Mutating a nanobody against an HTH hxlR-type domain-containing protein

The target, a bacterial HTH hxlR-type domain-containing protein: MHTFKGKEYPCCTSLTMGVIGGKWKTVIIYHLIEGPLRYSELRKQMPSVTERTLSLQLKTLESDGIIDRKVYTTKPPLKVEYMLTDLGKSLIPLINAIADWGRKADEV

The starting nanobody, numbered sequentially along its chain: DVQLQASGGGSVQAGGSLRLSCVASQNIDSFALLGWYRQVPGSQRERVALIKLGEIEYAGSVEGRFTISRDNAKNSIYLQMNNLKPEDSAVYYCRAQTVDDYWGQGTQVTVSS

Predicted starting complex, target first:
């Protein structure tokens, strides 16, 4: 058993898939590669995702330590940005390899 | 430590074409982001064309006119710029990023009306 952020996983690959798996997490990471974005900018880049789903995915990524959420104001309208942590950036080479495999598989 | 060398800029009349090249000092196969940005003096550097996790993105202002490509064997990325307009005049910078972020020195593009 492997433990990450209070969750247990049967093997190392299942831990990784628990962190990045699903429909939206890698898409969020994709949009944050260039640098920090505000919530409204992420919404604009991901118009097919509901506000509830995006918020939940962001909370999960934050809880897993993959992204940071920074609040620059304490009163409305809040200026909030999301950015990759160092741990989140360490996933970039892995996600690139996954995308590369998918591209080659599509060519068959 | 990766060095990026941009070239291919110059002066051209409106409607003309240029091809920018960016040669990396090392293999580019593993970079998650490769692309071109541009900057006009007094303005922020802006996205032009990116290859990001294998997906190509263009700024709306250049879509249909510019084409980004890569040649991994030559450690190079390219920007083919067709139907150039005066508003395309800028310094064009190439970028390569994984965990670390690398920028070329820039190449000037000037389009006369």
């Amino acid at each position: 058993m492997h433990t990450f952020k209070g969750k247990e996983y049967p093997c190392c690959t299942s831990l990784t898939m628990g962190v990045i798996g699903g429909k939206w997490k890698t898409v969020i990471i994709y949009h944050l590669i260039e640098g920090p974005l505000r919530y409204s900018e992420l919404r604009k880049q991901m118009p097919s995702v509901t506000e509830r789903t995006l918020s939940l995915q962001l909370k999960t990524l934050e809880s897993d330590g993959i992204i940071d959420r920074k609040v620059y104001t304490t009163k409305p309208p809040l200026k909030v940005e999301y950015m990759l942590t160092d741990l989140g950036k360490s996933l970039i080479p892995l996600i690139n390899a996954i995308a590369d495999w998918g591209r080659k598989a599509d060519e068959v | 430590d990766v060095q990026l060398q941009a070239s291919g800029g110059g002066s051209v009349q409106a409607g003309g074409s240029l091809r920018l090249s960016c040669v990396a000092s090392q293999n580019i196969d593993s970079f998650a982001l490769l692309g071109w940005y541009r900057q006009v003096p007094g303005s922020q550097r802006e996205r032009v064309a990116l290859i990001k996790l294998g997906e190509i993105e263009y700024a709306g202002s250049v879509e249909g006119r510019f084409t980004i490509s890569r040649d991994n064997a030559k450690n190079s990325i390219y920007l083919q710029m067709n139907n150039l307009k005066p508003e395309d005049s800028a310094v064009y910078y190439c970028r390569a990023q994984t965990v670390d972020d690398y920028w070329g020195q820039g190449t000037q593009v000037t389009v006369s009306s």

All structures and binding effects here come from computational prediction, not laboratory measurement.

Trial 1 evaluates Leu53Phe + Thr98Trp. The binder's Leu53, in CDR2, packs against target Tyr30, Ile33, Ile95 and Asn96, while its Thr98, in CDR3, grazes target Ile92. This binder is predicted to bind more weakly than the starting design, which remains the parent. No reliable pose emerges. Either aromatic ring could be too bulky, but their effects cannot be separated.

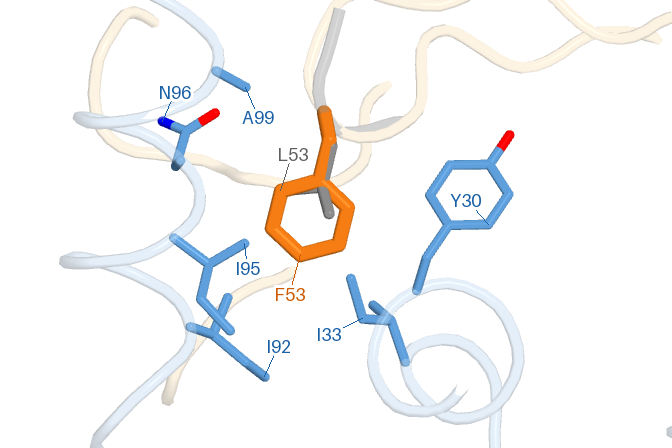
Leu53Phe laid onto the parent's pose near target Tyr30, Ile33, Ile95 and Asn96, with the old side chain gray, the new one orange and target residues blue. These views use one predicted model apiece and draw its polar contacts as dashes; the description keeps to bonds found in a majority of the models.

Trial 2 is Glu55Lys, in CDR2, where the glutamate rests against target Tyr30. Compared with the parent, the variant shows essentially no change in predicted affinity and is not kept. Lysine only brushes the tyrosine, and the tolerated charge reversal suggests that charge matters little here.

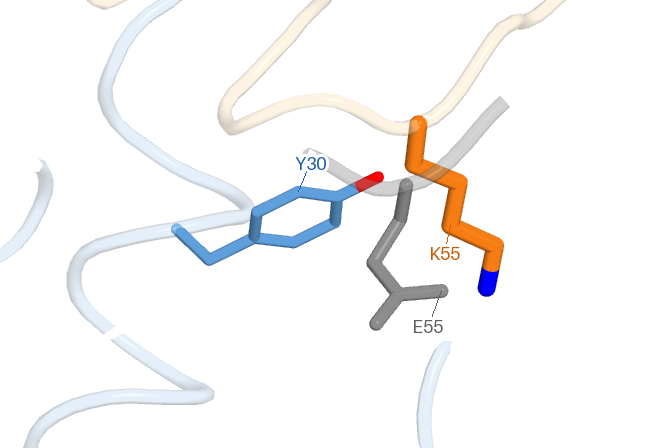
Glu55Lys beside target Tyr30.

Trial 3 is Ala32Phe, at a CDR1 alanine that packs against target Asn96. The mutation is predicted to weaken binding and is dropped. The complex cannot be placed with confidence, perhaps because a space suited to a methyl group cannot take a ring.

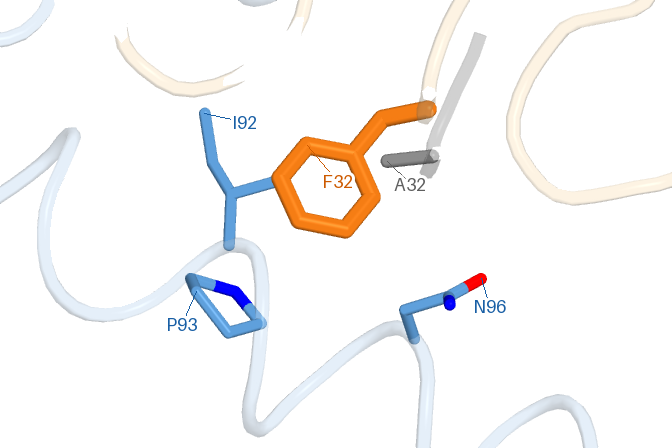
Ala32Phe with target Ile92, Pro93 and Asn96.

Trial 4 is Lys52Thr. This CDR2 lysine lies against target Tyr30 and Ile33 and forms a salt bridge with target Glu34. Swap in threonine and the modelled binder ends up weaker, so lysine stays. There is no dependable pose, but a short, neutral side chain would presumably lose both the salt bridge and the packing.

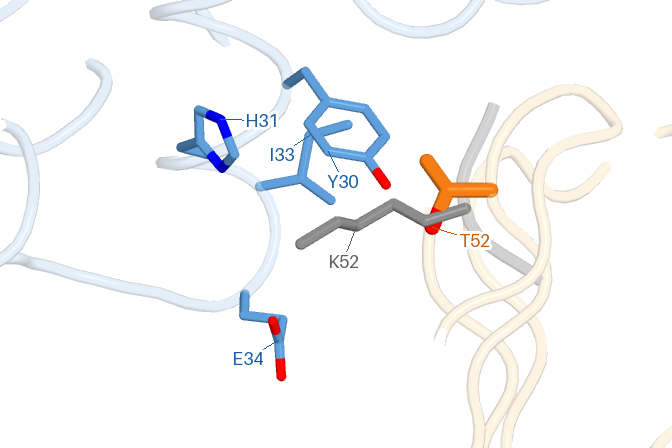
Lys52Thr laid onto the parent's pose near target Tyr30, Ile33 and Glu34.

Trial 5 is Leu50Val, at a CDR2 leucine that packs against target Glu34. Against the parent, the variant wins on predicted affinity and becomes the new parent. Valine hardly reaches Glu34, while the binder's Lys52 now packs against that glutamate and hydrogen-bonds to the backbone of target Tyr30. Trimming a hydrophobic neighbor may let the charged pair settle together.

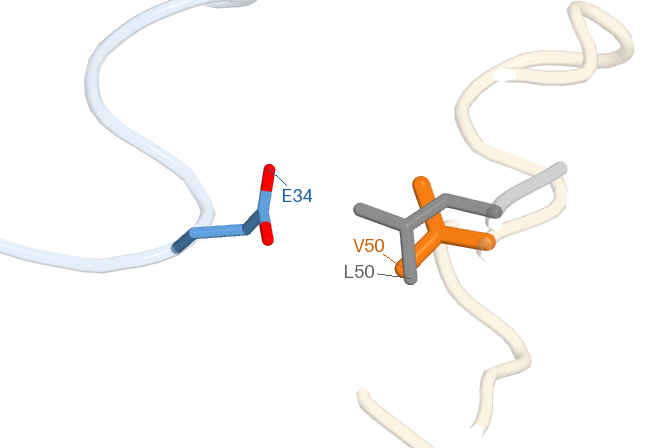
Leu50Val beside target Glu34.

Trial 6 is Glu55Tyr, where the parent's glutamate now only skims target Tyr30. The predicted binding outcome is a wash, and the parent stands. The new ring makes equally faint contact, suggesting that this position is peripheral.

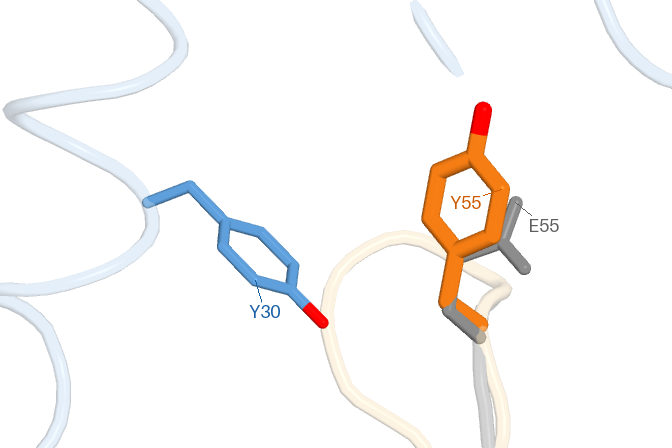
Glu55Tyr beside target Tyr30.

Trial 7 evaluates Lys52Tyr + Thr98Val. The binder's Lys52 contacts target Tyr30, Ile33 and Glu34, with its hydrogen bond and salt bridge in place, and Thr98 grazes target Ile92. This binder is expected to bind far more weakly than the parent and is discarded. No trustworthy pose results. Losing the lysine's charge is a plausible cause, though the valine may contribute.

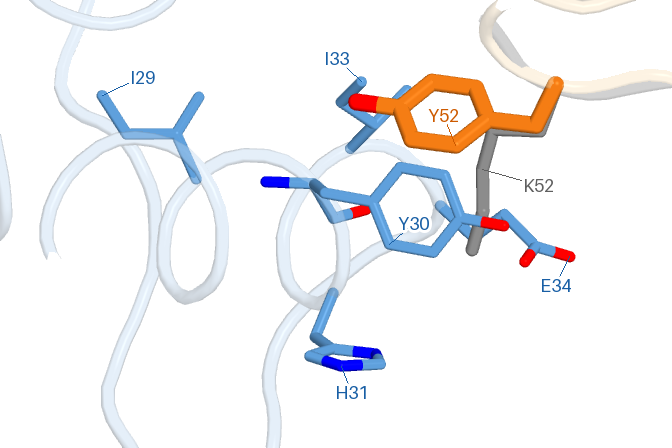
Lys52Tyr laid onto the parent's pose near target Tyr30, Ile33 and Glu34.

Trial 8 is Leu53Thr, replacing the leucine that sits against target Tyr30, Ile33, Ile95 and Asn96. Relative to the parent, the variant shows a loss of predicted affinity and is set aside. Threonine keeps Tyr30 and Asn96 but loses both isoleucines, and the binder's Lys52 gives up the contacts it gained in trial 5. A new backbone hydrogen bond to target Arg103 evidently does not compensate. Threonine seems too short and polar for this largely hydrophobic patch.

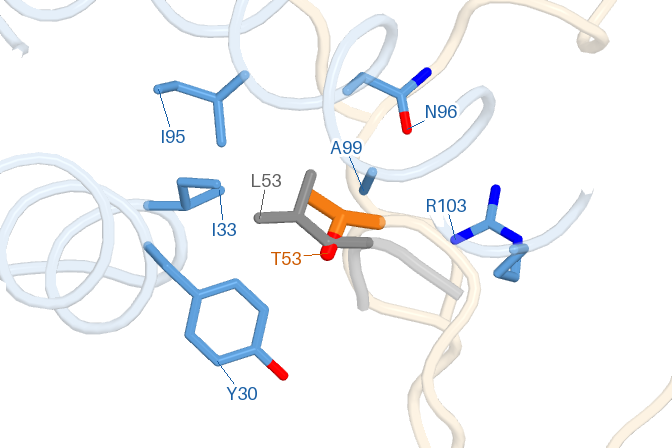
Leu53Thr with target Tyr30, Ile33, Ile95, Asn96 and Arg103.

Trial 9 is Leu53Met, replacing the same leucine on the same patch. The mutation is predicted to strengthen binding and joins Leu50Val in the parent. Methionine retains all the leucine's partners and reaches target Ile92, although the binder's Leu33 leaves target Ile33 and Lys52 loses its hydrogen bond. The backbone bond to target Arg103 appears again, but threonine had it too, so the likelier explanation is a long, flexible, nonpolar chain fitting the patch better.

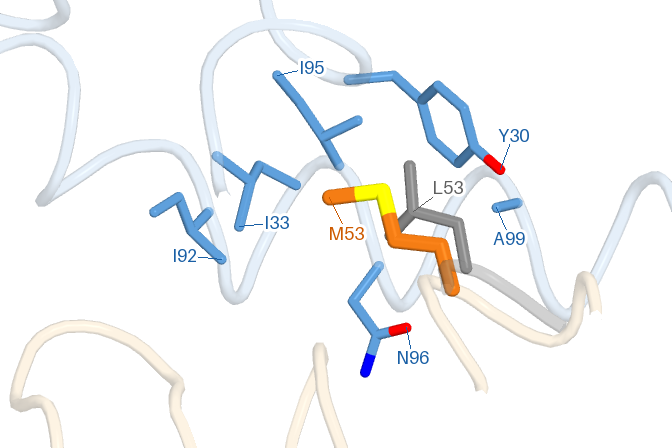
Leu53Met with target Tyr30, Ile33, Ile92, Ile95 and Asn96.

Trial 10 is Glu57Leu. This CDR2 glutamate hydrogen-bonds to target Tyr30 and sits near the likewise negative target Glu34. With leucine swapped in, the binder is modelled as stronger, and the mutation is carried forward. Leucine scarcely contacts Tyr30, but the binder's Glu55 takes over hydrogen bonding to it, and Lys52 regains its bond to that tyrosine's backbone. Relief of charge repulsion probably matters more than any contact the leucine makes.

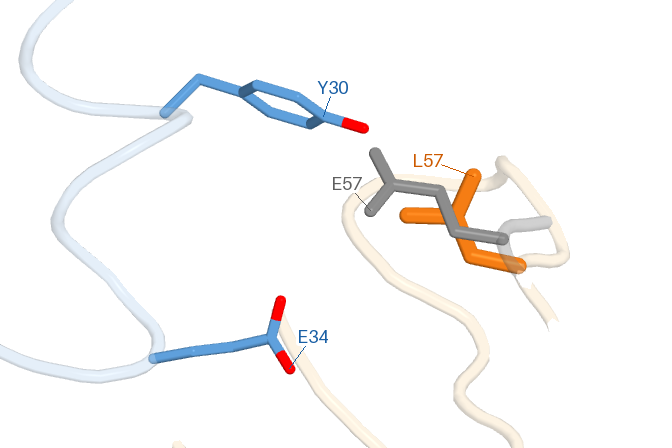
Glu57Leu with target Tyr30 and Glu34.

Trial 11 is Ser30Ile, at a CDR1 serine whose backbone hydrogen-bonds to target Asn96. The variant loses heavily to the parent on predicted affinity and is not retained. The pose shifts and the bond disappears, leaving only a glancing contact with Asn96. Isoleucine's branching next to the backbone may disturb the loop geometry that the bond needs.

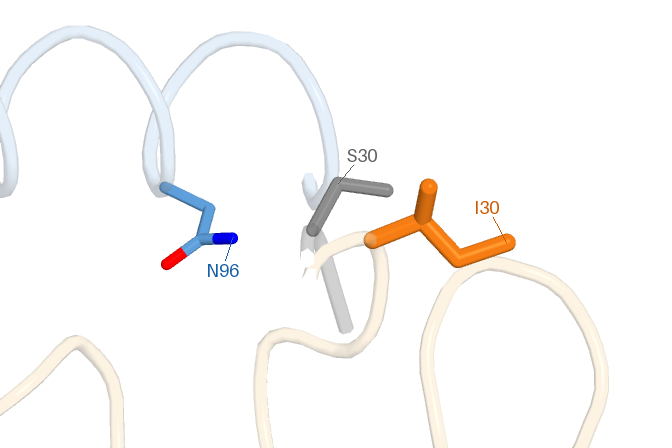
Ser30Ile beside target Asn96.

Trial 12 is Lys52Arg. The binder's lysine packs against target Tyr30 and Glu34, bonding to the backbone of the first and pairing with the charge of the second. The computed outcome for binding is a large loss, so lysine remains. No convincing pose is found. Since arginine is also positive, the site appears to need lysine's slim shape as well as its charge.

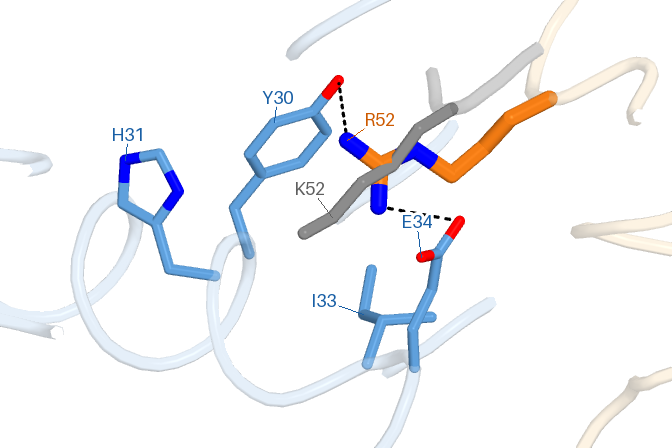
Lys52Arg with target Tyr30, Ile33 and Glu34.

Trial 13 evaluates Met53Ser, where the parent's methionine covers target Tyr30, Ile33, Ile95 and Asn96. This binder is predicted to bind much more weakly, and the parent is unchanged. Serine touches Tyr30 and hydrogen-bonds to Asn96 but misses both isoleucines, while the binder's Lys52 and Arg95 stop packing against target Glu34. As with threonine, a polar bond seems a poor exchange for hydrophobic coverage.

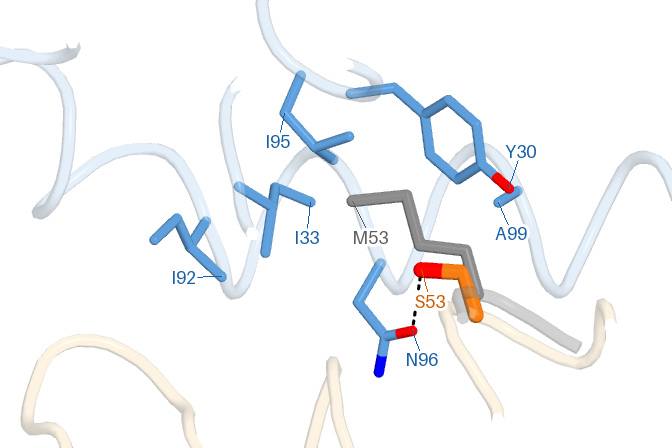
Met53Ser with target Tyr30, Ile33, Ile95 and Asn96.

Trial 14 is Gln97Tyr, at a CDR3 glutamine that hydrogen-bonds to the backbone of target Ile33. Compared with the parent, the variant shows lower predicted affinity and goes no further. Tyrosine trades the bond for packing against target Ile33 and Ile92. The contacts alone do not explain the result, though the ring may crowd the interface.

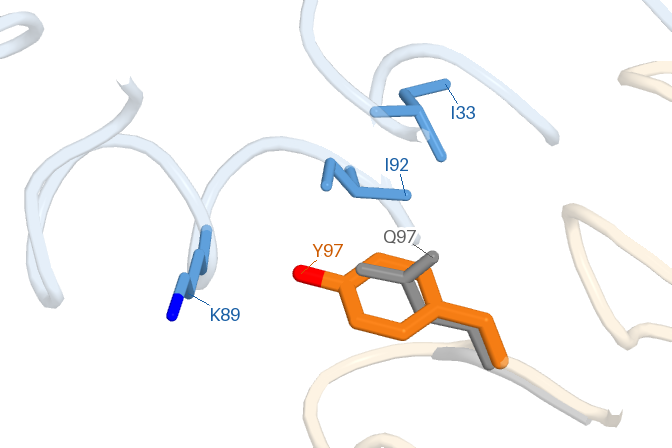
Gln97Tyr with target Ile33, Lys89 and Ile92.

Trial 15 is Phe31Met + Gln97Ala. The binder's Phe31, in CDR1, lightly touches target Asn96, and Gln97 holds its bond to the target Ile33 backbone. The pair is predicted to strengthen binding, and both enter the parent. Methionine's contact is just as light, and alanine makes no lasting contact. The binder's Leu33 returns to target Ile33, while Lys52 loses its hydrogen bond. Less bulk may allow closer seating, but neither mutation can be credited alone. The glutamine's bond is dispensable, at least in this combination.

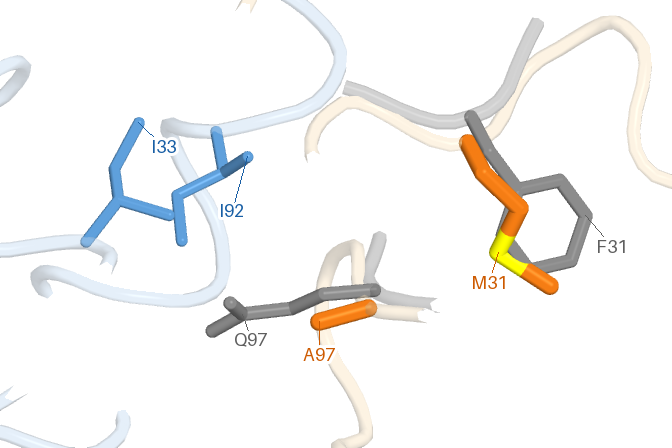
Gln97Ala and Phe31Met, with target Ile33 and Ile92.

Trial 16 is Ser30His + Thr98Asp. The binder's Ser30 bonds through its backbone to target Asn96, and Thr98 brushes target Ile92 and Pro93. Swap in both and the binder is expected to bind much like the parent, so neither is adopted. Histidine preserves the backbone bond that isoleucine lost, and aspartate stays at the margin. Unchanged contacts probably account for the tie.

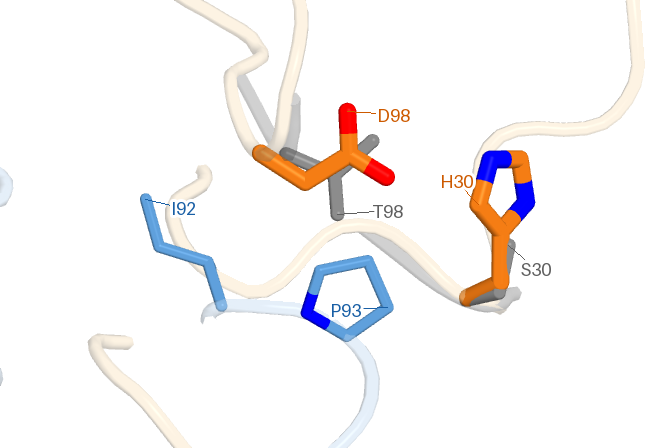
Ser30His and Thr98Asp, with target Ile92 and Pro93.

The best design is the trial 15 variant, carrying Phe31Met + Leu50Val + Leu53Met + Glu57Leu + Gln97Ala. It is predicted to bind far more strongly than the starting design, with moderate confidence in the interface.

Its sequence: DVQLQASGGGSVQAGGSLRLSCVASQNIDSMALLGWYRQVPGSQRERVAVIKMGEILYAGSVEGRFTISRDNAKNSIYLQMNNLKPEDSAVYYCRAATVDDYWGQGTQVTVSS

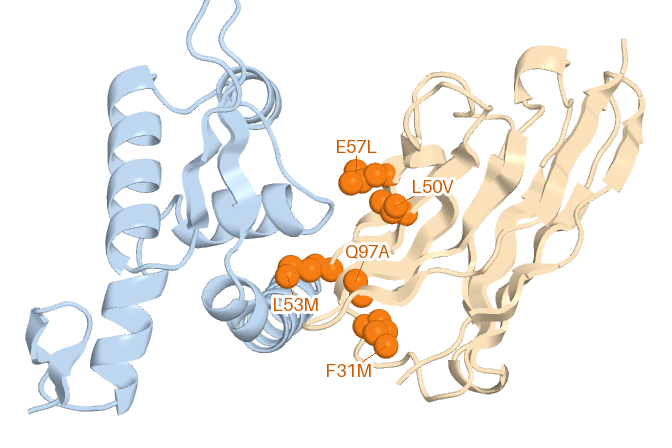
The final complex, with the target pale blue, the binder pale orange and side chains that differ from the start as orange spheres.

The predictions favor a binder that covers the target's helical patch of Tyr30, Ile33, Ile95 and Asn96 with a long, flexible hydrophobic residue at position 53, best of all methionine among those tried. They also favor positive and polar partners for the target's loop residue Glu34. Lysine at binder position 52 is central, joined in the final model by a salt bridge from framework Arg47, a hydrogen bond from framework Tyr37 and contacts from CDR3 Arg95. Nearby, the smaller valine at 50 and uncharged leucine at 57 are preferred.

Against target Asn96, the models favor an intact backbone hydrogen bond from binder position 30 and a small residue at 32. The binder's Leu33 on target Ile33 and Val99 on target Pro93 add hydrophobic contact. Alanine at binder position 97 is favored together with methionine at 31, and position 55 tolerates varied chemistry. The predictions argue against replacing Lys52, even with arginine, and against short polar residues at 53, an acid at 57, isoleucine at 30, and aromatic bulk at 32 or 97.